Biochemist: The target is the enamine deaminase RidA from Pseudomonadota: MGRILVNPDTVLDTAQYGYSQGCIATGARRVIVSGQAAVDVHGRTVDTGLQGQTEAALANVERVLAAAGGTMDQLVLLRLYLCETVREDVGQVAGELHRRFPANPPPSSWIVVAGLALPEWLILIEAEAVLD

The starting antibody Fv, numbered sequentially along each chain, is: VH: EVQLVQSGAEVKKPGSSVKVSCKASGGSLRRLKISWVRQAPGQGLEWMGVITVITGTTDYAQKFQGRVTITADESTSTAYMELSSLRSEDTAVYYCARVGSEWLWFYFDYWGQGTLVTVSS VL: NFMLTQPHSVSESPGKTVTISCTRSSGRIGSIDVQWYQQRPGSAPTTVIYRVDQRFSGVPDRFSGSIDSSSNSASLTISGLKTEDEADYYCQSFDYAVQHVVFGGGTKLTVL

Computed backbone of the complex, before any changes:
Amino acid sequence: MGRILVNPDTVLDTAQYGYSQGCIATGARRVIVSGQAAVDVHGRTVDTGLQGQTEAALANVERVLAAAGGTMDQLVLLRLYLCETVREDVGQVAGELHRRFPANPPPSSWIVVAGLALPEWLILIEAEAVLD
Amino acid sequence: EVQLVQSGAEVKKPGSSVKVSCKASGGSLRRLKISWVRQAPGQGLEWMGVITVITGTTDYAQKFQGRVTITADESTSTAYMELSSLRSEDTAVYYCARVGSEWLWFYFDYWGQGTLVTVSS
Amino acid sequence: NFMLTQPHSVSESPGKTVTISCTRSSGRIGSIDVQWYQQRPGSAPTTVIYRVDQRFSGVPDRFSGSIDSSSNSASLTISGLKTEDEADYYCQSFDYAVQHVVFGGGTKLTVL
Repeated sequence: MGRILVNPDTVLDTAQYGYSQGCIATGARRVIVSGQAAVDVHGRTVDTGLQGQTEAALANVERVLAAAGGTMDQLVLLRLYLCETVREDVGQVAGELHRRFPANPPPSSWIVVAGLALPEWLILIEAEAVLD
Repeated sequence: EVQLVQSGAEVKKPGSSVKVSCKASGGSLRRLKISWVRQAPGQGLEWMGVITVITGTTDYAQKFQGRVTITADESTSTAYMELSSLRSEDTAVYYCARVGSEWLWFYFDYWGQGTLVTVSS
Repeated sequence: NFMLTQPHSVSESPGKTVTISCTRSSGRIGSIDVQWYQQRPGSAPTTVIYRVDQRFSGVPDRFSGSIDSSSNSASLTISGLKTEDEADYYCQSFDYAVQHVVFGGGTKLTVL
């Protein structure tokens, strides 16, 4: 069982930006990860820049997946919520996704919002995975 | 339809600094990103860095990290490039270029006229 | 990190067609956007092609861009060569993993 990426040449090639256009997921258990911000276990925001917050938020997704018995390779969807103030810097997100998923990026949606629950939050990452 | 106008030529001594300006006008300026590219005599194009004018966010080429500072004034749509600790090999024409602002594409659509900086003792 | 490699020079007669290559050193050429700039002697660069095959405003349709996966290269093709096409041509891309612009070394086109 697993994840088969779907990237037809009839749509934009997005691998350089760190995401796939789709995937086929086969498995009995679906993991839903609530939106992760760049916060530590004490609720403190751990970076002031978009690149660092993206890295920290992805690390938190990984921690939640590990607690569910999964790995980042089993991600089938990411939803990225970006604060309006950083919409012109989204190339930094592409850089982190490409670094994290150099060969097999999950599909993702990138959504610019007026703001997130805390003013220092620049990005929030919601995820889904499928296990066995 | 977008014009980038740079400050005039400069002659500098080794060890000093230079600050070149680049003013954008015309067209849509809403998502202005300005990159700096230099060209030594008889040489190719060499990227130095970029600024997103509205956020002040910068990225610098590794070669220039620590010597280059790129700044911007959003109210005047002007970017500045300052290169410190000048050496004779910094003699070059310095260009600004606007980054096309659609999606994640990184290309230069309009170029400034260039600013010759000569470093000599 | 990858590099873009261009031939140092090419030449061709007026009215003919020339192709300038831009070869990616590692990774697939089809996974990046490639741009082309023209620089006439003593002048600033001007944008010719962006995103592989899109002509910039005002660029004649005799300029075209393409990708060849088998040689791992992008190409700028100029048909109906004119003496005014004599210039240096640079390809360019962006490496998102290191947030860095990549230029080719440039190709001098001589129109004989």

Structural biologist: All the structures and binding effects we discuss are computed predictions, with no laboratory measurement behind them.

Biochemist: What does VH L104Y do in CDR-H3?

Structural biologist: It is predicted to weaken binding. The leucine nestles among target Y17, V90 and A94, all on helices, and W110 on a strand. With tyrosine, the antibody cannot be placed reliably. A larger side chain with a polar tip may fit this hydrophobic patch poorly.

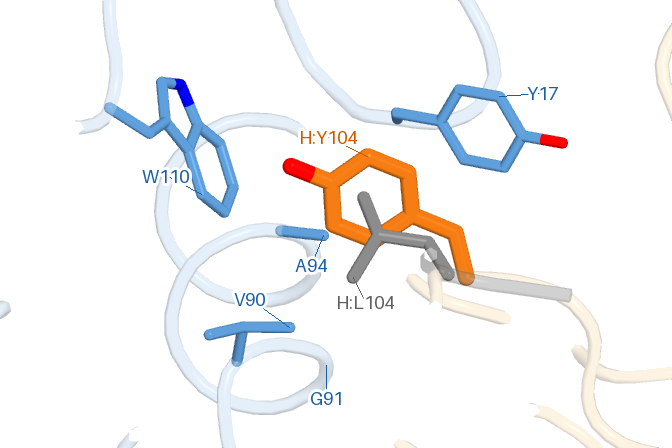
VH L104Y is shown with the old side chain gray, the new one orange, and target Y17, V90, A94 and W110 blue. Throughout, dashed lines are the polar contacts of just the one model drawn; only those that persist from model to model count as bonds in the text.

Biochemist: How about VH W103I + VL S31Y + VL R51Y + VL Y96S?

Structural biologist: That variant is inferior to the start by the score. Originally, VH W103 lies against target Y19 and W110, and VL Y96 against target Y17 and A94, while VL S31 and R51 only graze the target. Losing two aromatic surfaces could be costly, but the new arrangement is uncertain and no mutation can be singled out.

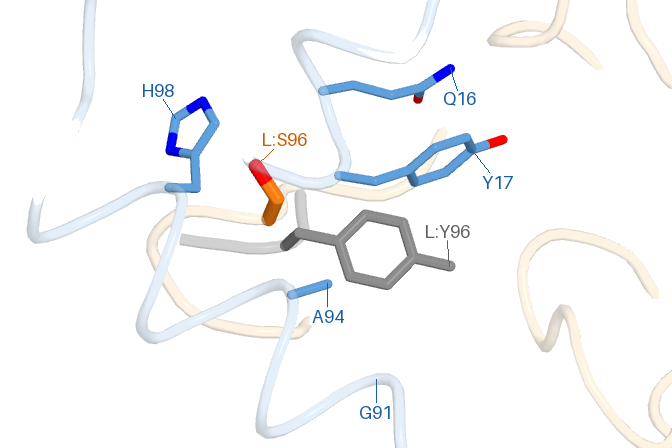
VL Y96S is overlaid on the earlier pose beside target Y17, A94 and H98.

Biochemist: And VH K33N, in CDR-H1?

Structural biologist: It is expected to reduce affinity. The lysine just reaches E88 on a target loop, and the asparagine variant has no dependable placement. Even that glancing contact may matter because it puts positive charge near an acid.

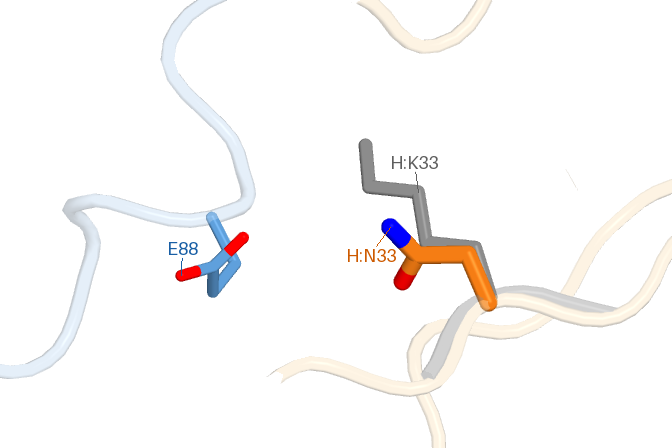
VH K33N is overlaid on the earlier pose beside target E88.

Biochemist: What comes of VH R31K + VH W105I + VL Y96H + VL A97W?

Structural biologist: Together they are predicted to weaken binding. In the starting design, VH R31 forms a salt bridge with target E88, VH W105 and VL Y96 both engage target Y17, and VL A97 has a backbone hydrogen bond with target R99. With all four altered and no clear binding mode, the cause stays open.

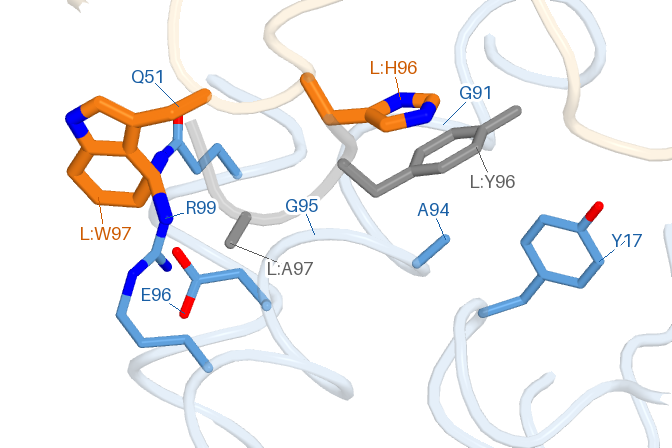
VL Y96H + VL A97W appear with target Y17, A94, G95 and R99.

Biochemist: What about VH W105S, in CDR-H3?

Structural biologist: It is predicted to strengthen binding, making this the best design so far. The tryptophan hydrogen-bonds to target Y17, which the serine only brushes. However, VH W103 gains a hydrogen bond to target Y19 and contact with V90, and VL Y96 now meets target H98. Removing bulk may let these other aromatics settle more comfortably.

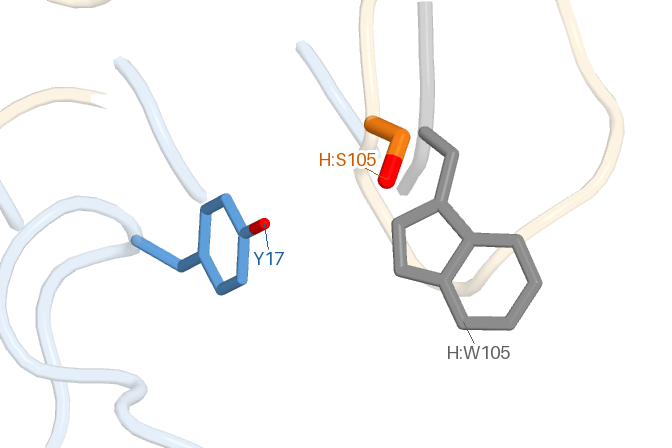
VH W105S is shown beside target Y17.

Biochemist: With that serine carried forward, what does VH W103Y do?

Structural biologist: It is expected to reduce affinity sharply. The tryptophan hydrogen-bonds to target Y19 while covering V90 and W110, and tyrosine yields no trustworthy pose. Its single ring probably cannot reproduce both the indole's breadth and its hydrogen-bond geometry.

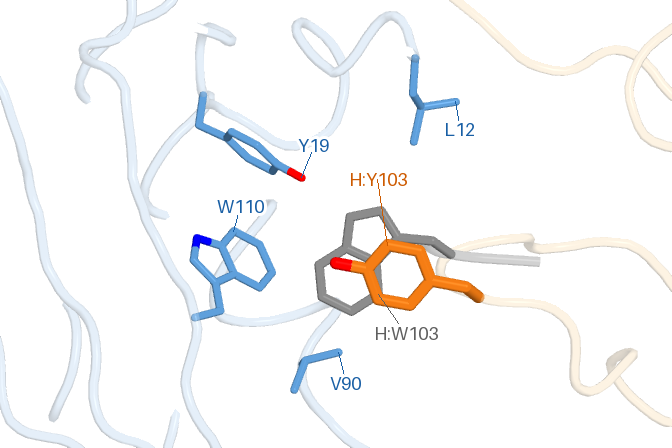
VH W103Y is shown among target L12, Y19, V90 and W110.

Biochemist: And VH R31S + VH L104Y + VL I32T + VL Y96S?

Structural biologist: This variant is far inferior by the score, and its orientation is unresolved. It replaces VH R31 against target E88, VH L104 in the hydrophobic patch, VL Y96 against target Y17 and H98, and VL I32 at the edge of target Q16. VH L104Y is unfavorable alone, so it plausibly contributes.

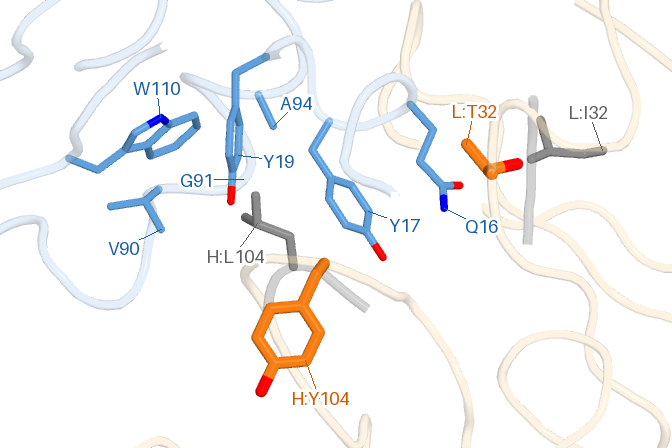
VH L104Y + VL I32T are overlaid on the earlier pose near target Q16, Y17, V90 and W110.

Biochemist: How does VH K33R + VH W103Y fare?

Structural biologist: It is predicted to weaken binding greatly. In the best design so far, VH K33 hydrogen-bonds to the backbone of target E88, and VH W103 spans target Y19, V90 and W110. No convincing complex emerges for the pair. Arginine keeps the charge but evidently does not compensate for losing the indole.

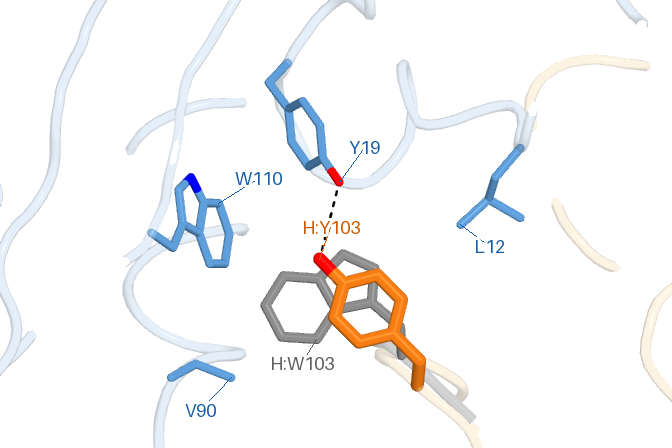
VH W103Y appears with target L12, Y19, V90 and W110.

Biochemist: What about VH R31D + VH T55H, in CDR-H1 and CDR-H2?

Structural biologist: They are expected to reduce affinity substantially. The arginine rests on target E88, and the threonine lightly touches target T85 and D89. Aspartate might be repelled by this acidic loop, and histidine might crowd it, but there is no reliable pose to confirm either idea.

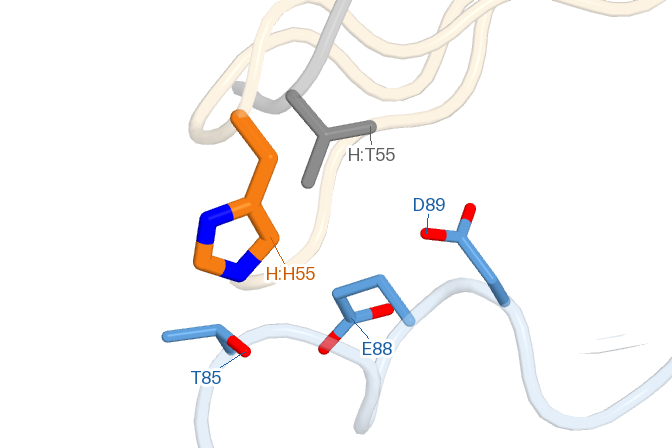
VH T55H is shown near target T85, E88 and D89.

Biochemist: And VH L104M + VL D33Q + VL Y96M + VL V98D?

Structural biologist: That is inferior by the score. VH M104 keeps the leucine's partners, and VL M96 lies along target Y17, A94, G95 and H98. But VL Q33 retains only the backbone hydrogen bond with target Q16, dropping the aspartate's other bonds to Q16 and Y17. VL D98 loses a faint contact with target R99, and VH K33 loses its bond to target E88. These polar losses may outweigh the added packing, which includes VH F106 against target Y17.

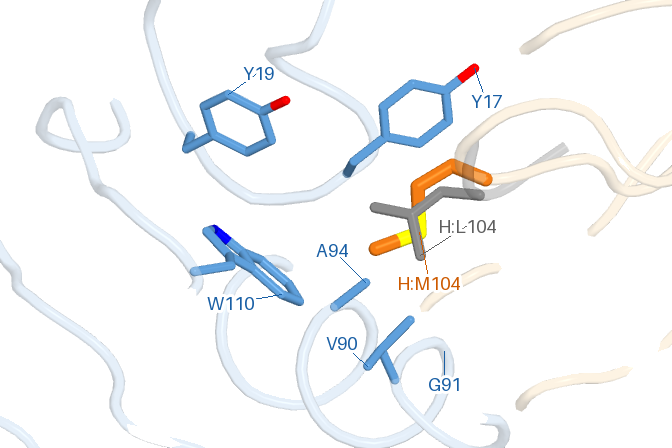
VH L104M is shown among target Y17, V90, A94 and W110.

Biochemist: What does VL Y96F do in CDR-L3?

Structural biologist: It is about level by the score, so tyrosine stays. Phenylalanine still leans on target Y17 and trades target H98 for A94, suggesting that the hydroxyl contributes little.

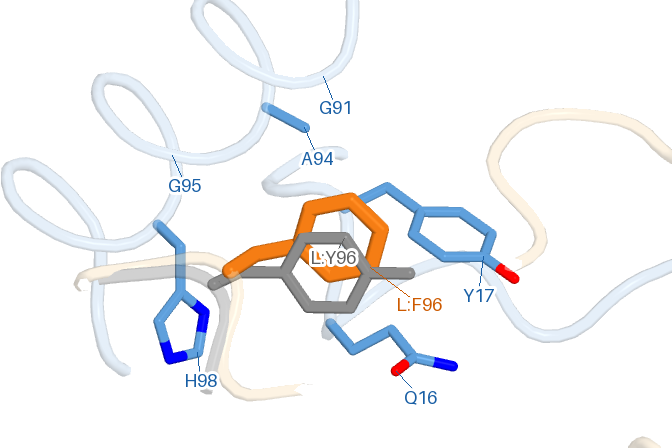
VL Y96F appears beside target Y17, A94 and H98.

Biochemist: How about VH S28N + VH R30K + VL V52N + VL V101A?

Structural biologist: This variant is superior by the score, and all four mutations carry forward. These positions in CDR-H1, CDR-L2 and CDR-L3 make no consistent target contact before or after. VL Y96 gains packing against target Q16, perhaps through a loop adjustment, but the contacts do not reveal which mutation helps.

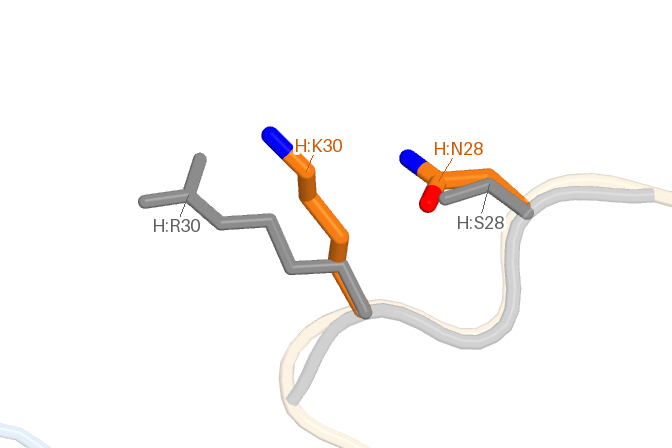
VH S28N + VH R30K are shown with no target residue close enough to draw.

Biochemist: And VH W103F + VL I32T?

Structural biologist: The pair is predicted to weaken binding. Phenylalanine cannot make the hydrogen bond to target Y19 and only skims Y17, Y19 and W110. VL T32 grazes target Q16 just as isoleucine does, and VL R51 gains a hydrogen bond to target Y17. The missing indole seems the likelier cause, though this variant does not isolate it.

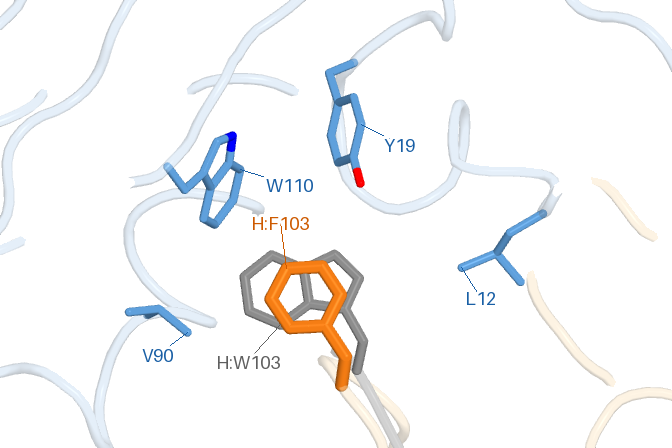
VH W103F is shown among target L12, Y19, V90 and W110.

Biochemist: What happens with VL D33S, in CDR-L1?

Structural biologist: It is expected to reduce affinity markedly. The aspartate sits against target Q16, making both backbone and side-chain hydrogen bonds. Serine leaves the binding mode uncertain, and may be too short to replace the carboxylate.

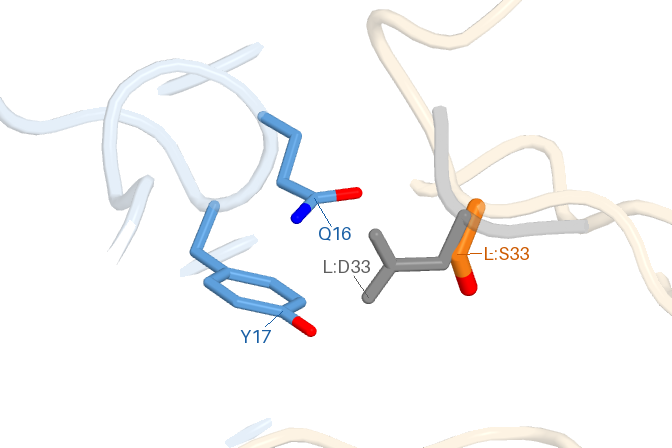
VL D33S appears beside target Q16 and Y17.

Biochemist: And VL D33I?

Structural biologist: It is far inferior by the score. Isoleucine preserves the packing and backbone bond with target Q16 but loses the side-chain bond. Elsewhere, VH W103 loses its bond to target Y19, and VH I54 and T55 stop packing against target E88 and D89. New contacts, from VH T52 to target D89 and VL Y96 to target G91, do not compensate. Both single replacements suggest that the carboxylate matters.

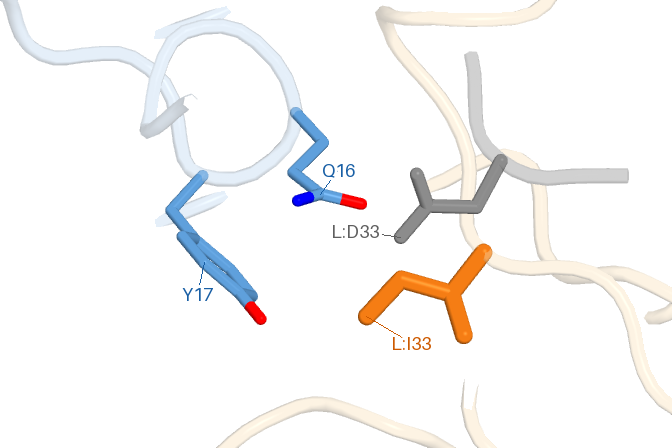
VL D33I is shown beside target Q16 and Y17.

Biochemist: What about VL R28K + VL H100Y?

Structural biologist: They are expected to enhance affinity, and both are kept. Neither position, in CDR-L1 and CDR-L3 respectively, touches the target persistently before or after, so the contacts leave this gain unexplained.

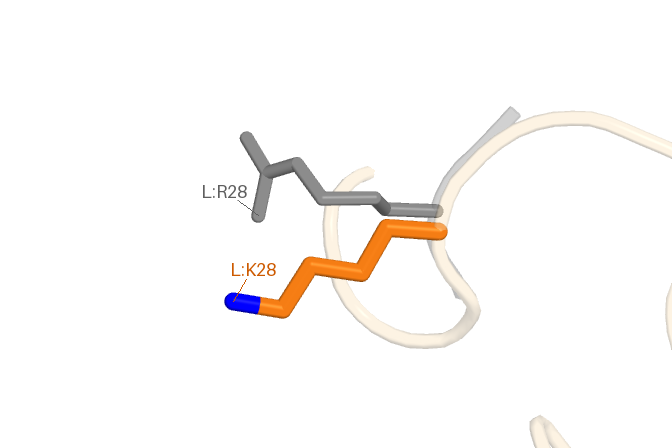
VL R28K is shown with no target residue close enough to draw.

Biochemist: Which design is best overall?

Structural biologist: The one carrying VH S28N + VH R30K + VH W105S + VL R28K + VL V52N + VL H100Y + VL V101A. It is far superior to the start by the score, and its interface is predicted with moderate confidence. Its sequence is: VH: EVQLVQSGAEVKKPGSSVKVSCKASGGNLKRLKISWVRQAPGQGLEWMGVITVITGTTDYAQKFQGRVTITADESTSTAYMELSSLRSEDTAVYYCARVGSEWLSFYFDYWGQGTLVTVSS VL: NFMLTQPHSVSESPGKTVTISCTRSSGKIGSIDVQWYQQRPGSAPTTVIYRNDQRFSGVPDRFSGSIDSSSNSASLTISGLKTEDEADYYCQSFDYAVQYAVFGGGTKLTVL

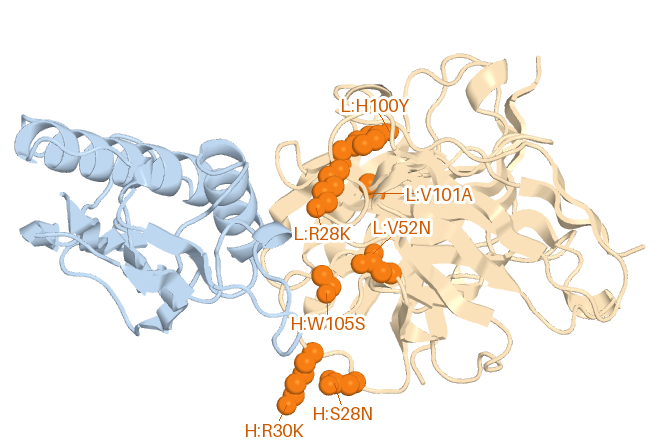
The final complex shows the target in pale blue and the binder in pale orange, with side chains that differ from the start as orange spheres.

Biochemist: So what does this target want from a binder?

Structural biologist: The predictions favor a hydrophobic center built from CDR-H3. That means leucine at VH 104 against target Y17, V90, A94 and W110, and tryptophan at VH 103 to combine broad packing with a hydrogen bond to target Y19. At VH 105 they prefer a small serine to tryptophan, and in the final model it hydrogen-bonds to target Y17.

Around that center, they favor positive VH R31 and K33 near target E88, with VH T55 and T57 offering hydroxyls to target D89. They also favor aspartate at VL 33 for target Q16, and tyrosine or phenylalanine at VL 96 against target Y17.

They argue against tyrosine at VH 104, smaller rings at VH 103, and removing the VL D33 carboxylate or the positive charge facing the target's acidic loop. Mutations outside the contact surface can also improve predicted binding, although the evidence supports them only as groups.